The starting design was a 66-residue, three-helix minibinder that laid its first two helices and their connecting loop against the MH2 domain of rat Mothers against decapentaplegic homolog 7 (Smad7).

Target sequence: WCVVAYWEEKTRVGRLYCVQEPSLDIFYDLPQGNGFCLGQLNSDNKSQLVQKVRSKIGCGIQLTREVDGVWVYNRSSYPIFIKSATLDNPDSRTLLVHKVFPGFSIKAFDYEKAYSLQRPNDHEFMQQPWTGFTVQISFVKGWGQCYTRQFISSCPCWLEVIFNSR

Starting binder: GDAALRRQAYENAILFIEYLKETPGDKDNNPAVDLEIFTQNLAIYIERNKLDPALLDEVVAFVLSN

Predicted starting complex, target first:
Amino acid sequence: WCVVAYWEEKTRVGRLYCVQEPSLDIFYDLPQGNGFCLGQLNSDNKSQLVQKVRSKIGCGIQLTREVDGVWVYNRSSYPIFIKSATLDNPDSRTLLVHKVFPGFSIKAFDYEKAYSLQRPNDHEFMQQPWTGFTVQISFVKGWGQCYTRQFISSCPCWLEVIFNSR
Amino acid sequence: GDAALRRQAYENAILFIEYLKETPGDKDNNPAVDLEIFTQNLAIYIERNKLDPALLDEVVAFVLSN
């Protein structure tokens, strides 16, 4: 139901992770963890900042598919930052980066809202099938106008979650 | 039950307080903005777990007292 890509700044690290199970753990260091272990990936990035943020991923996050959408649970000890088309008011033209503190969750993808966003785009009937909405998740460091980093590709450790269909 | 979920909310608040103490205020880390975001995160937690809405003010008051 989704594919997860891991990035360090502008470099994609590791393989694309295809998710078929109802929930997925994405972590750096989780004993007996079952899922996408970022800590085992061979990182060629020697930046002290990237290596420091990699260690802060810790127990990471959990993605859970529910009937109405996808929830992200922050299991780590640091904030995570999420940008998704379904997190903002339908009237808003600007997508915001949402901060999620340790122990909290956010509905990172809403199937009904995503479907609605595809339809209002054209006064004529849109014949394209619903295709991959993307959710961006950064560990520890935010990006955008409210932050020093303006683009997610400047973030030390971040994820791209690509949804296929329901 | 509800007692465990309320206790978890306070544990999350303690983690947030510790984060603020460890994180110097700057452009990326404004404590007042972070408190608003924490409050929003907590509201989602309360709604999702069908807890008493009064818990929101209770936990936020706890955070402000520390």

The binder's Phe16, Tyr19, Ile37, Phe38, Leu42 and Tyr45 gathered around target Phe101 and Phe104, while its Asn12 and Asn41 hydrogen-bonded to the nearby target backbone. On helix 2, Asp34 and Arg48 formed salt bridges with target Lys99 and Glu66, respectively. All structures and binding effects here are computed and would need experimental confirmation.

The first step combined Phe16→Ile, Lys27→Met and Asp34→Ile. Phe16 and Asp34 had touched target Phe101, and Lys27 target Tyr147. Predicted binding fell far below that of the parent sequence, the best design so far. Both isoleucines still reached Phe101, but Met27 only grazed the target, and the Lys99 salt bridge and Asn12's hydrogen bond disappeared. Losing an aromatic ring and polar anchors together may have loosened the interface.

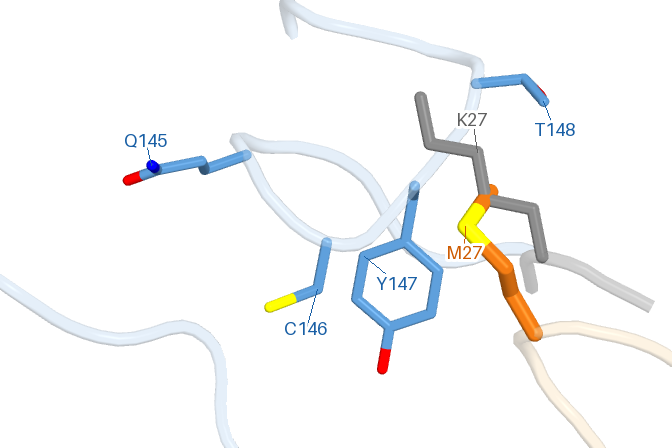
Lys27→Met near target Cys146, Tyr147 and Thr148, with the old side chain gray, the new one orange and target residues blue. In every panel, a dashed line is a polar contact in that particular model; the discussion ignores those that don't recur across predictions.

Next came Asp28→Met, Asn29→Gln and Asn41→Val. In the loop, Asp28 had hydrogen-bonded to target Thr148 and Asn29 had brushed target Lys99; Asn41 had bonded to the target backbone at Lys99 and Phe101. These substitutions decreased predicted affinity. Gln29 gained bonds to target Lys99 and Tyr147, apparently too little to offset those that methionine and valine could not make.

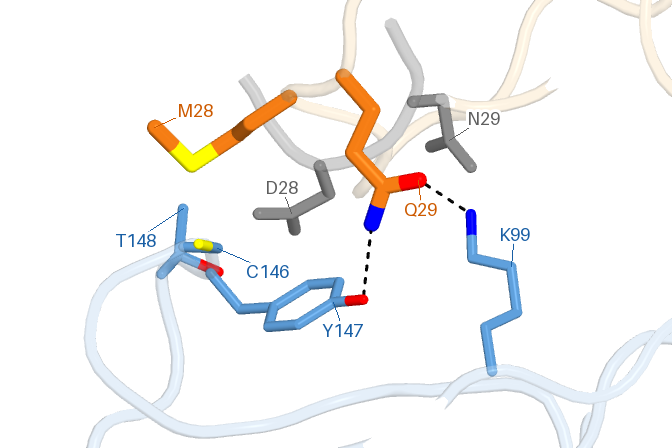
Asp28→Met and Asn29→Gln beside target Lys99, Tyr147 and Thr148.

Asn41→Gln lengthened that backbone-binding amide, accompanied by Asn29→Tyr and, away from the interface, Glu11→Arg and Glu18→Lys. This binder was expected to bind about as strongly as the parent. Tyr29 found no steady partner, but Gln41 kept both backbone bonds, suggesting that the amide mattered more than its reach.

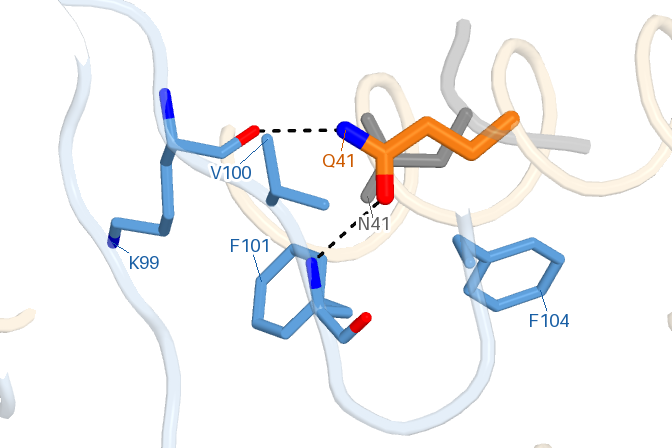
Asn41→Gln with target Lys99, Phe101 and Phe104.

Leu20→Val, Pro24→Ala and Asn30→Asp changed helix 1 and loop residues that had no lasting target contact. The prediction placed them level with the parent. The replacements also stayed clear, and new hydrogen bonds from binder Tyr19 and Asn29 to target Lys99 brought no evident benefit.

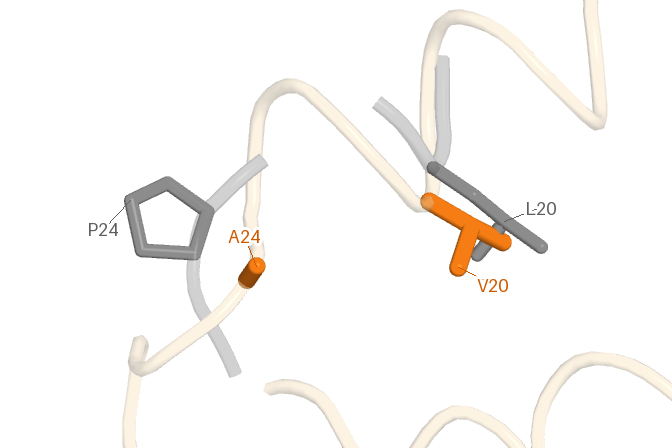
Leu20→Val and Pro24→Ala, with no target residue close enough to draw.

Tyr19→Val, Asp34→Gly and Ile37→Glu replaced three residues bordering target Phe101. Computed affinity was essentially unchanged. Val19 rested against target Pro79 and Pro102, and Glu37 took over the salt bridge to Lys99, plausibly compensating for Asp34. Binder Asp28 also lost its bonds to target Thr148.

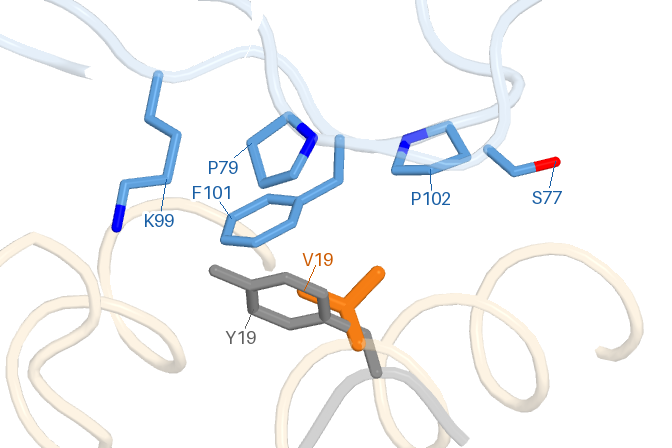
Tyr19→Val near target Pro79, Phe101 and Pro102.

Tyr19→Val was then combined with Asn12→Phe, Phe38→Met and Arg48→Ile. Asn12 had bonded to the backbone of target Gly103, Phe38 had touched both target phenylalanines, and Arg48 had lain against target Trp71 while pairing with Glu66. Modelled binding was weaker. Packing largely survived, so the missing hydrogen bond and salt bridge were plausible causes, though neither was isolated.

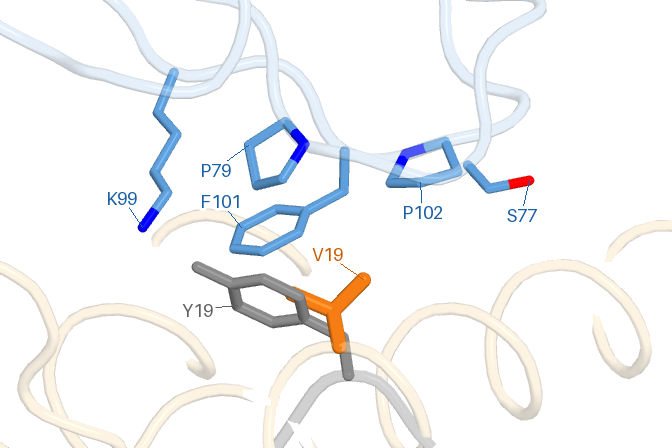
Tyr19→Val with target Pro79, Lys99, Phe101 and Pro102.

Asp28→Tyr, Leu42→Ile and Arg48→Phe altered contacts with target Thr148, Phe104 and Trp71, respectively. The calculation put this variant below the parent. Each replacement touched the same partner, but the Thr148 hydrogen bonds and Glu66 salt bridge were gone. Aromatic bulk seemed a poor exchange for these polar interactions.

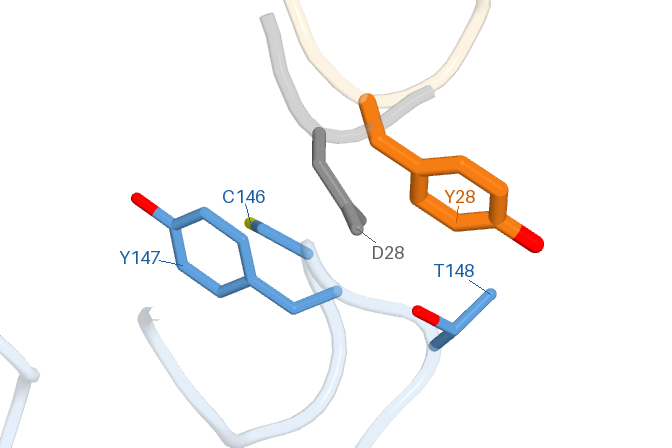
Asp28→Tyr against target Cys146, Tyr147 and Thr148.

Glu18→Lys and Lys21→Arg in helix 1, with Pro31→Ala in helix 2, involved no interface residue. They slightly increased predicted affinity, and this became the parent sequence. No new contact explained the gain, although alanine generally suits a helix.

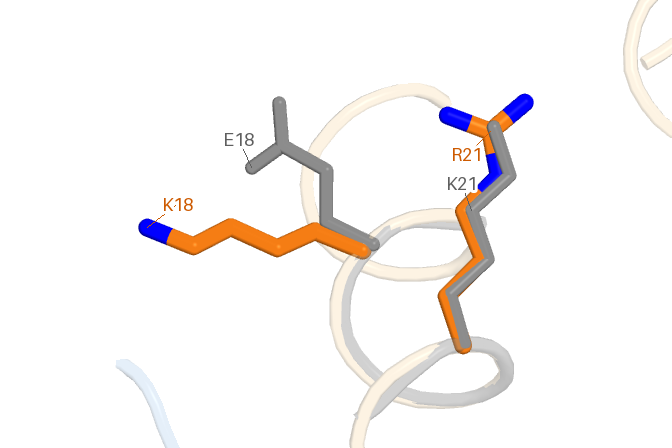
Glu18→Lys and Lys21→Arg, with no target residue nearby.

The following step made Ile14→Arg, Thr23→Asn, Lys27→Asp and Asn30→Asp. Only Lys27 had touched the target, at Tyr147. The variant was predicted to bind about as well as its parent. Asp27 paired with target Lys99 and binder Asn29 engaged Tyr147, so the loop appeared to trade one set of contacts for a comparable one.

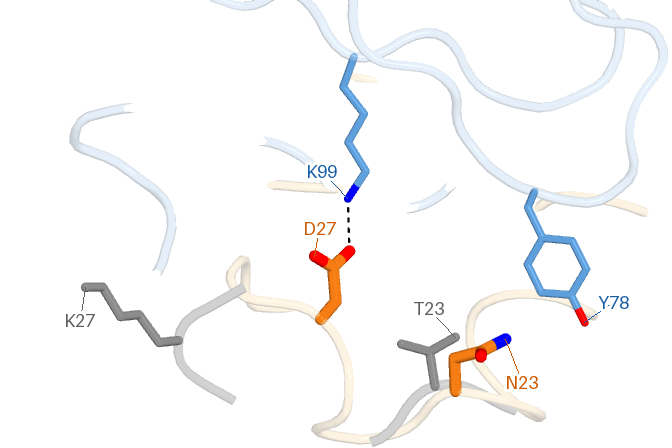
Lys27→Asp and Thr23→Asn near target Lys99 and Tyr78, with the old binder laid onto the new pose.

Of the residues changed by Pro24→Lys, Asn29→Asp, Val33→Gly and Gln40→Glu, only Asn29 had even brushed the target. Computed binding came out level with the parent. Binder Asp29 and Asp28 formed salt bridges with target Lys99 and Lys141, respectively, perhaps offset by Asp28's reduced contact with target Tyr147 and Thr148.

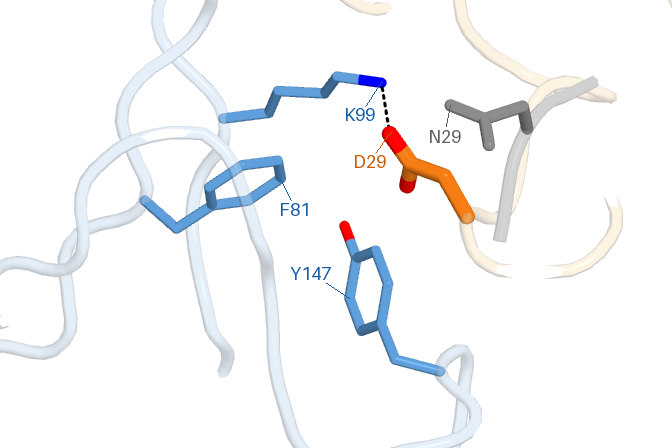
Asn29→Asp among target Phe81, Lys99 and Tyr147.

Asp28→Tyr, Asn41→Phe and Ile44→Arg replaced two hydrogen-bonding residues and an isoleucine resting on target Trp71. Together they lowered predicted affinity. Tyr28 kept its packing and Phe41 spread across target Lys99, Val100, Phe104 and Ile106, but neither made hydrogen bonds. Arg44 left Trp71 and binder Arg48 lost its salt bridge, suggesting a less secure helix 2.

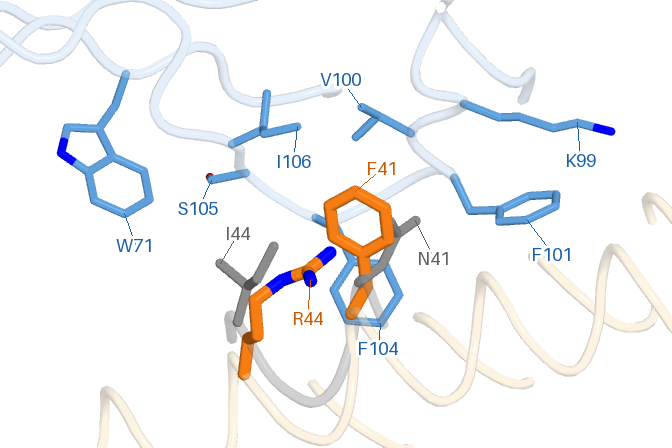
Asn41→Phe and Ile44→Arg with target Trp71, Lys99, Phe104 and Ile106.

Leu15→Trp, Lys27→Thr and Ile44→Asp changed a glancing contact with target Pro102 and firmer ones with target Tyr147 and Trp71. This binder was expected to bind more weakly. Trp15 gained packing and a backbone hydrogen bond at target Ser77, but the binder's loop lost much of its hold on Tyr147 and Thr148. Asp44 made no steady contact, probably because a short carboxylate poorly replaces a hydrocarbon against an indole ring.

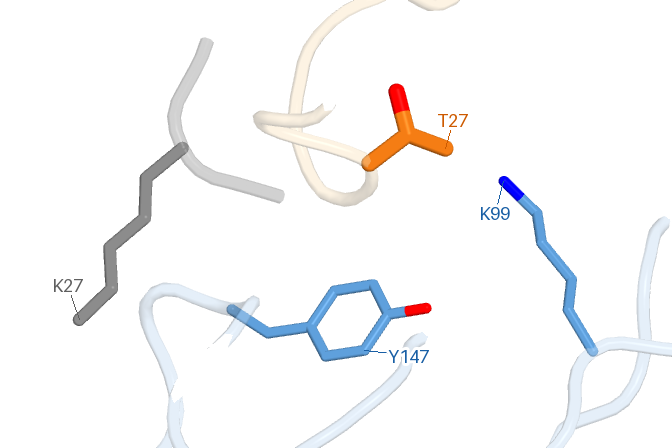
Lys27→Thr near target Lys99 and Tyr147, with the old binder superposed on the new pose.

Lys27→His, Asn41→Tyr and Arg48→Asn altered the partners of target Tyr147, the Lys99 and Phe101 backbone, and Glu66. The prediction placed the result below the parent. The binder shifted, with His27 reaching target Pro79, Phe81 and Val140. Tyr41 kept only the Lys99 bond, while binder Leu42 and Ile44 lost their packing and Asn48 made no steady contact. Disturbing helix 2 likely outweighed the loop's gains.

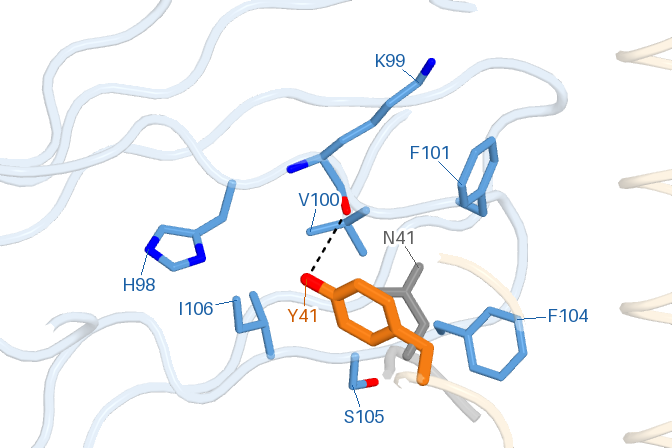
Asn41→Tyr beside target Lys99, Val100, Phe104 and Ile106.

Asp28→Ile, Asp34→Gln, Ile37→Phe and Asn41→Phe changed the partner of target Thr148 and three residues engaging target Lys99 and Phe101. Predicted affinity dropped sharply. The binder could not be placed reliably, leaving no contacts to interpret; removing polar anchors while adding two rings may have spoiled the fit.

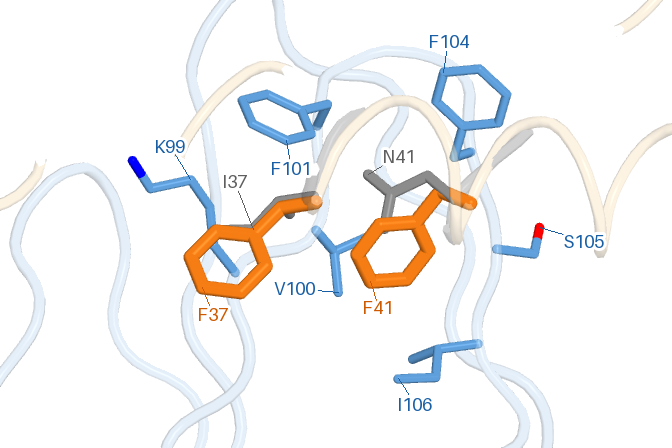
Asn41→Phe and Ile37→Phe, drawn with target Lys99, Phe101 and Phe104.

Ile14→Arg, Lys27→Pro, Asn29→Val and Val33→Ile followed. Lys27 had leaned on target Tyr147 and Asn29 had grazed target Lys99, while the others lay clear. Modelled binding was slightly stronger, and all four were carried forward. Only Pro27 touched the target, at Thr148. It may have stiffened the loop, though its contribution was not isolated.

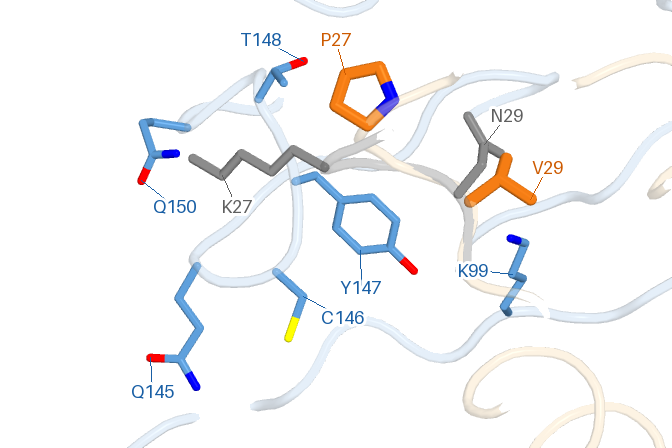
Lys27→Pro and Asn29→Val near target Lys99, Tyr147 and Thr148.

Thr23→Asn, Ala31→Met and Asn49→His changed loop and helix 2 residues outside the interface. The calculation put them level with the parent. None gained a contact. Binder Leu15's packing against target Pro102 and Tyr19's hydrogen bond to target Lys99, both present in this parent, were lost without apparent cost.

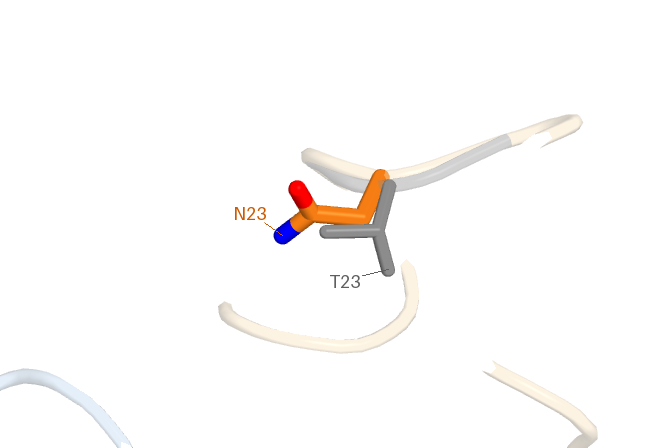
Thr23→Asn, with no target residue within drawing range.

Gly1→Ser and Asn66→Gln changed the binder's ends, and Phe62→Trp its third helix, none of which held the target. These substitutions increased predicted affinity and gave a new parent sequence. The replacements made no steady target contacts either, so the interface did not explain the gain; an effect on the binder's own fold was possible.

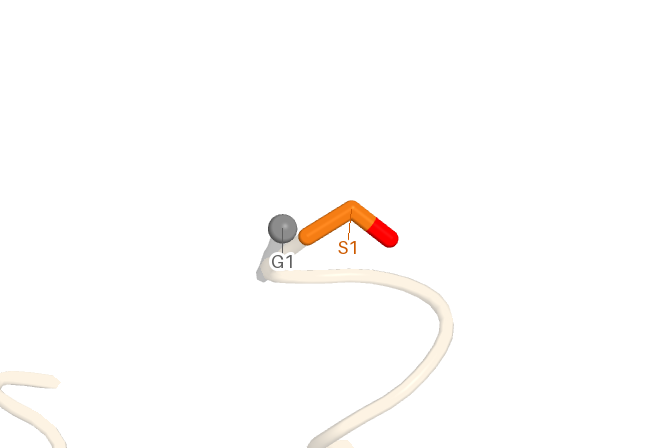
Gly1→Ser, with no target residue nearby.

Glu11→Arg and Leu20→Val, both off the interface, were combined with Pro27→Lys, which replaced the proline against target Thr148. This binder was predicted to bind more weakly. Lys27 still touched Thr148. Binder Leu15 and Tyr19 lost contacts, but similar losses had been tolerated earlier. Since Arg11 and Val20 had each appeared in neutral variants, a more flexible loop was a reasonable, unproven explanation.

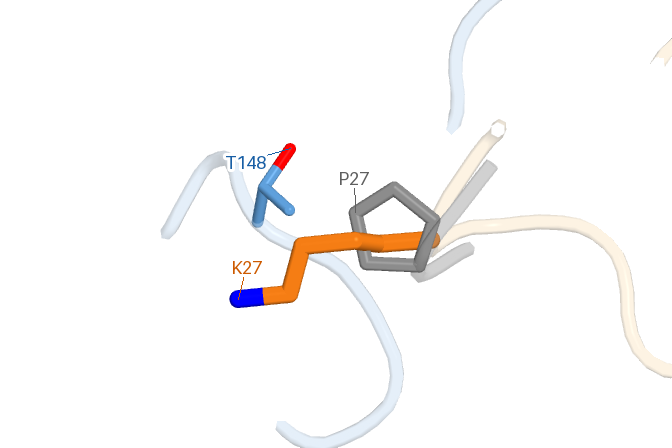
Pro27→Lys beside target Thr148.

The best design overall carried Gly1→Ser, Ile14→Arg, Glu18→Lys, Lys21→Arg, Lys27→Pro, Asn29→Val, Pro31→Ala, Val33→Ile, Phe62→Trp and Asn66→Gln. Its predicted binding was far better than the starting design's, and its interface was modelled with confidence.

Final binder: SDAALRRQAYENARLFIKYLRETPGDPDVNAAIDLEIFTQNLAIYIERNKLDPALLDEVVAWVLSQ

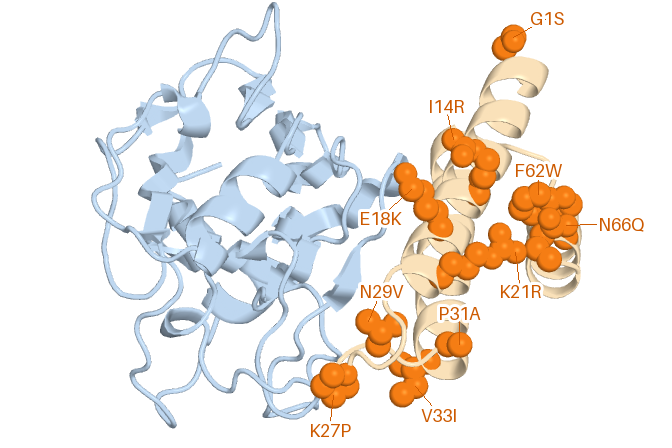
The whole final complex, with the target pale blue, the binder pale orange and side chains that differ from the start as orange spheres.

The predictions favored keeping a hydrophobic cradle around target Phe101 and Phe104, built from binder Phe16, Tyr19, Ile37, Phe38, Leu42 and Tyr45. Around it they favored amides at binder positions 12 and 41 to bond with the target backbone, a carboxylate facing target Lys99 from position 34 or possibly 37, a hydrophobic residue at 44 against target Trp71, and arginine at 48 for target Glu66. In the binder's loop, Pro27 and Asp28 suited the target's Tyr147 and Thr148 patch.

Because substitutions came in groups, these individual preferences remain inferences. Variants with valine or an aromatic ring at binder position 41, a charge at 44, or an uncharged residue at 28 or 48 consistently fared worse, and extra loop salt bridges brought no clear benefit. The predicted gains came from preserving the central contacts while adjusting the loop and residues outside the interface.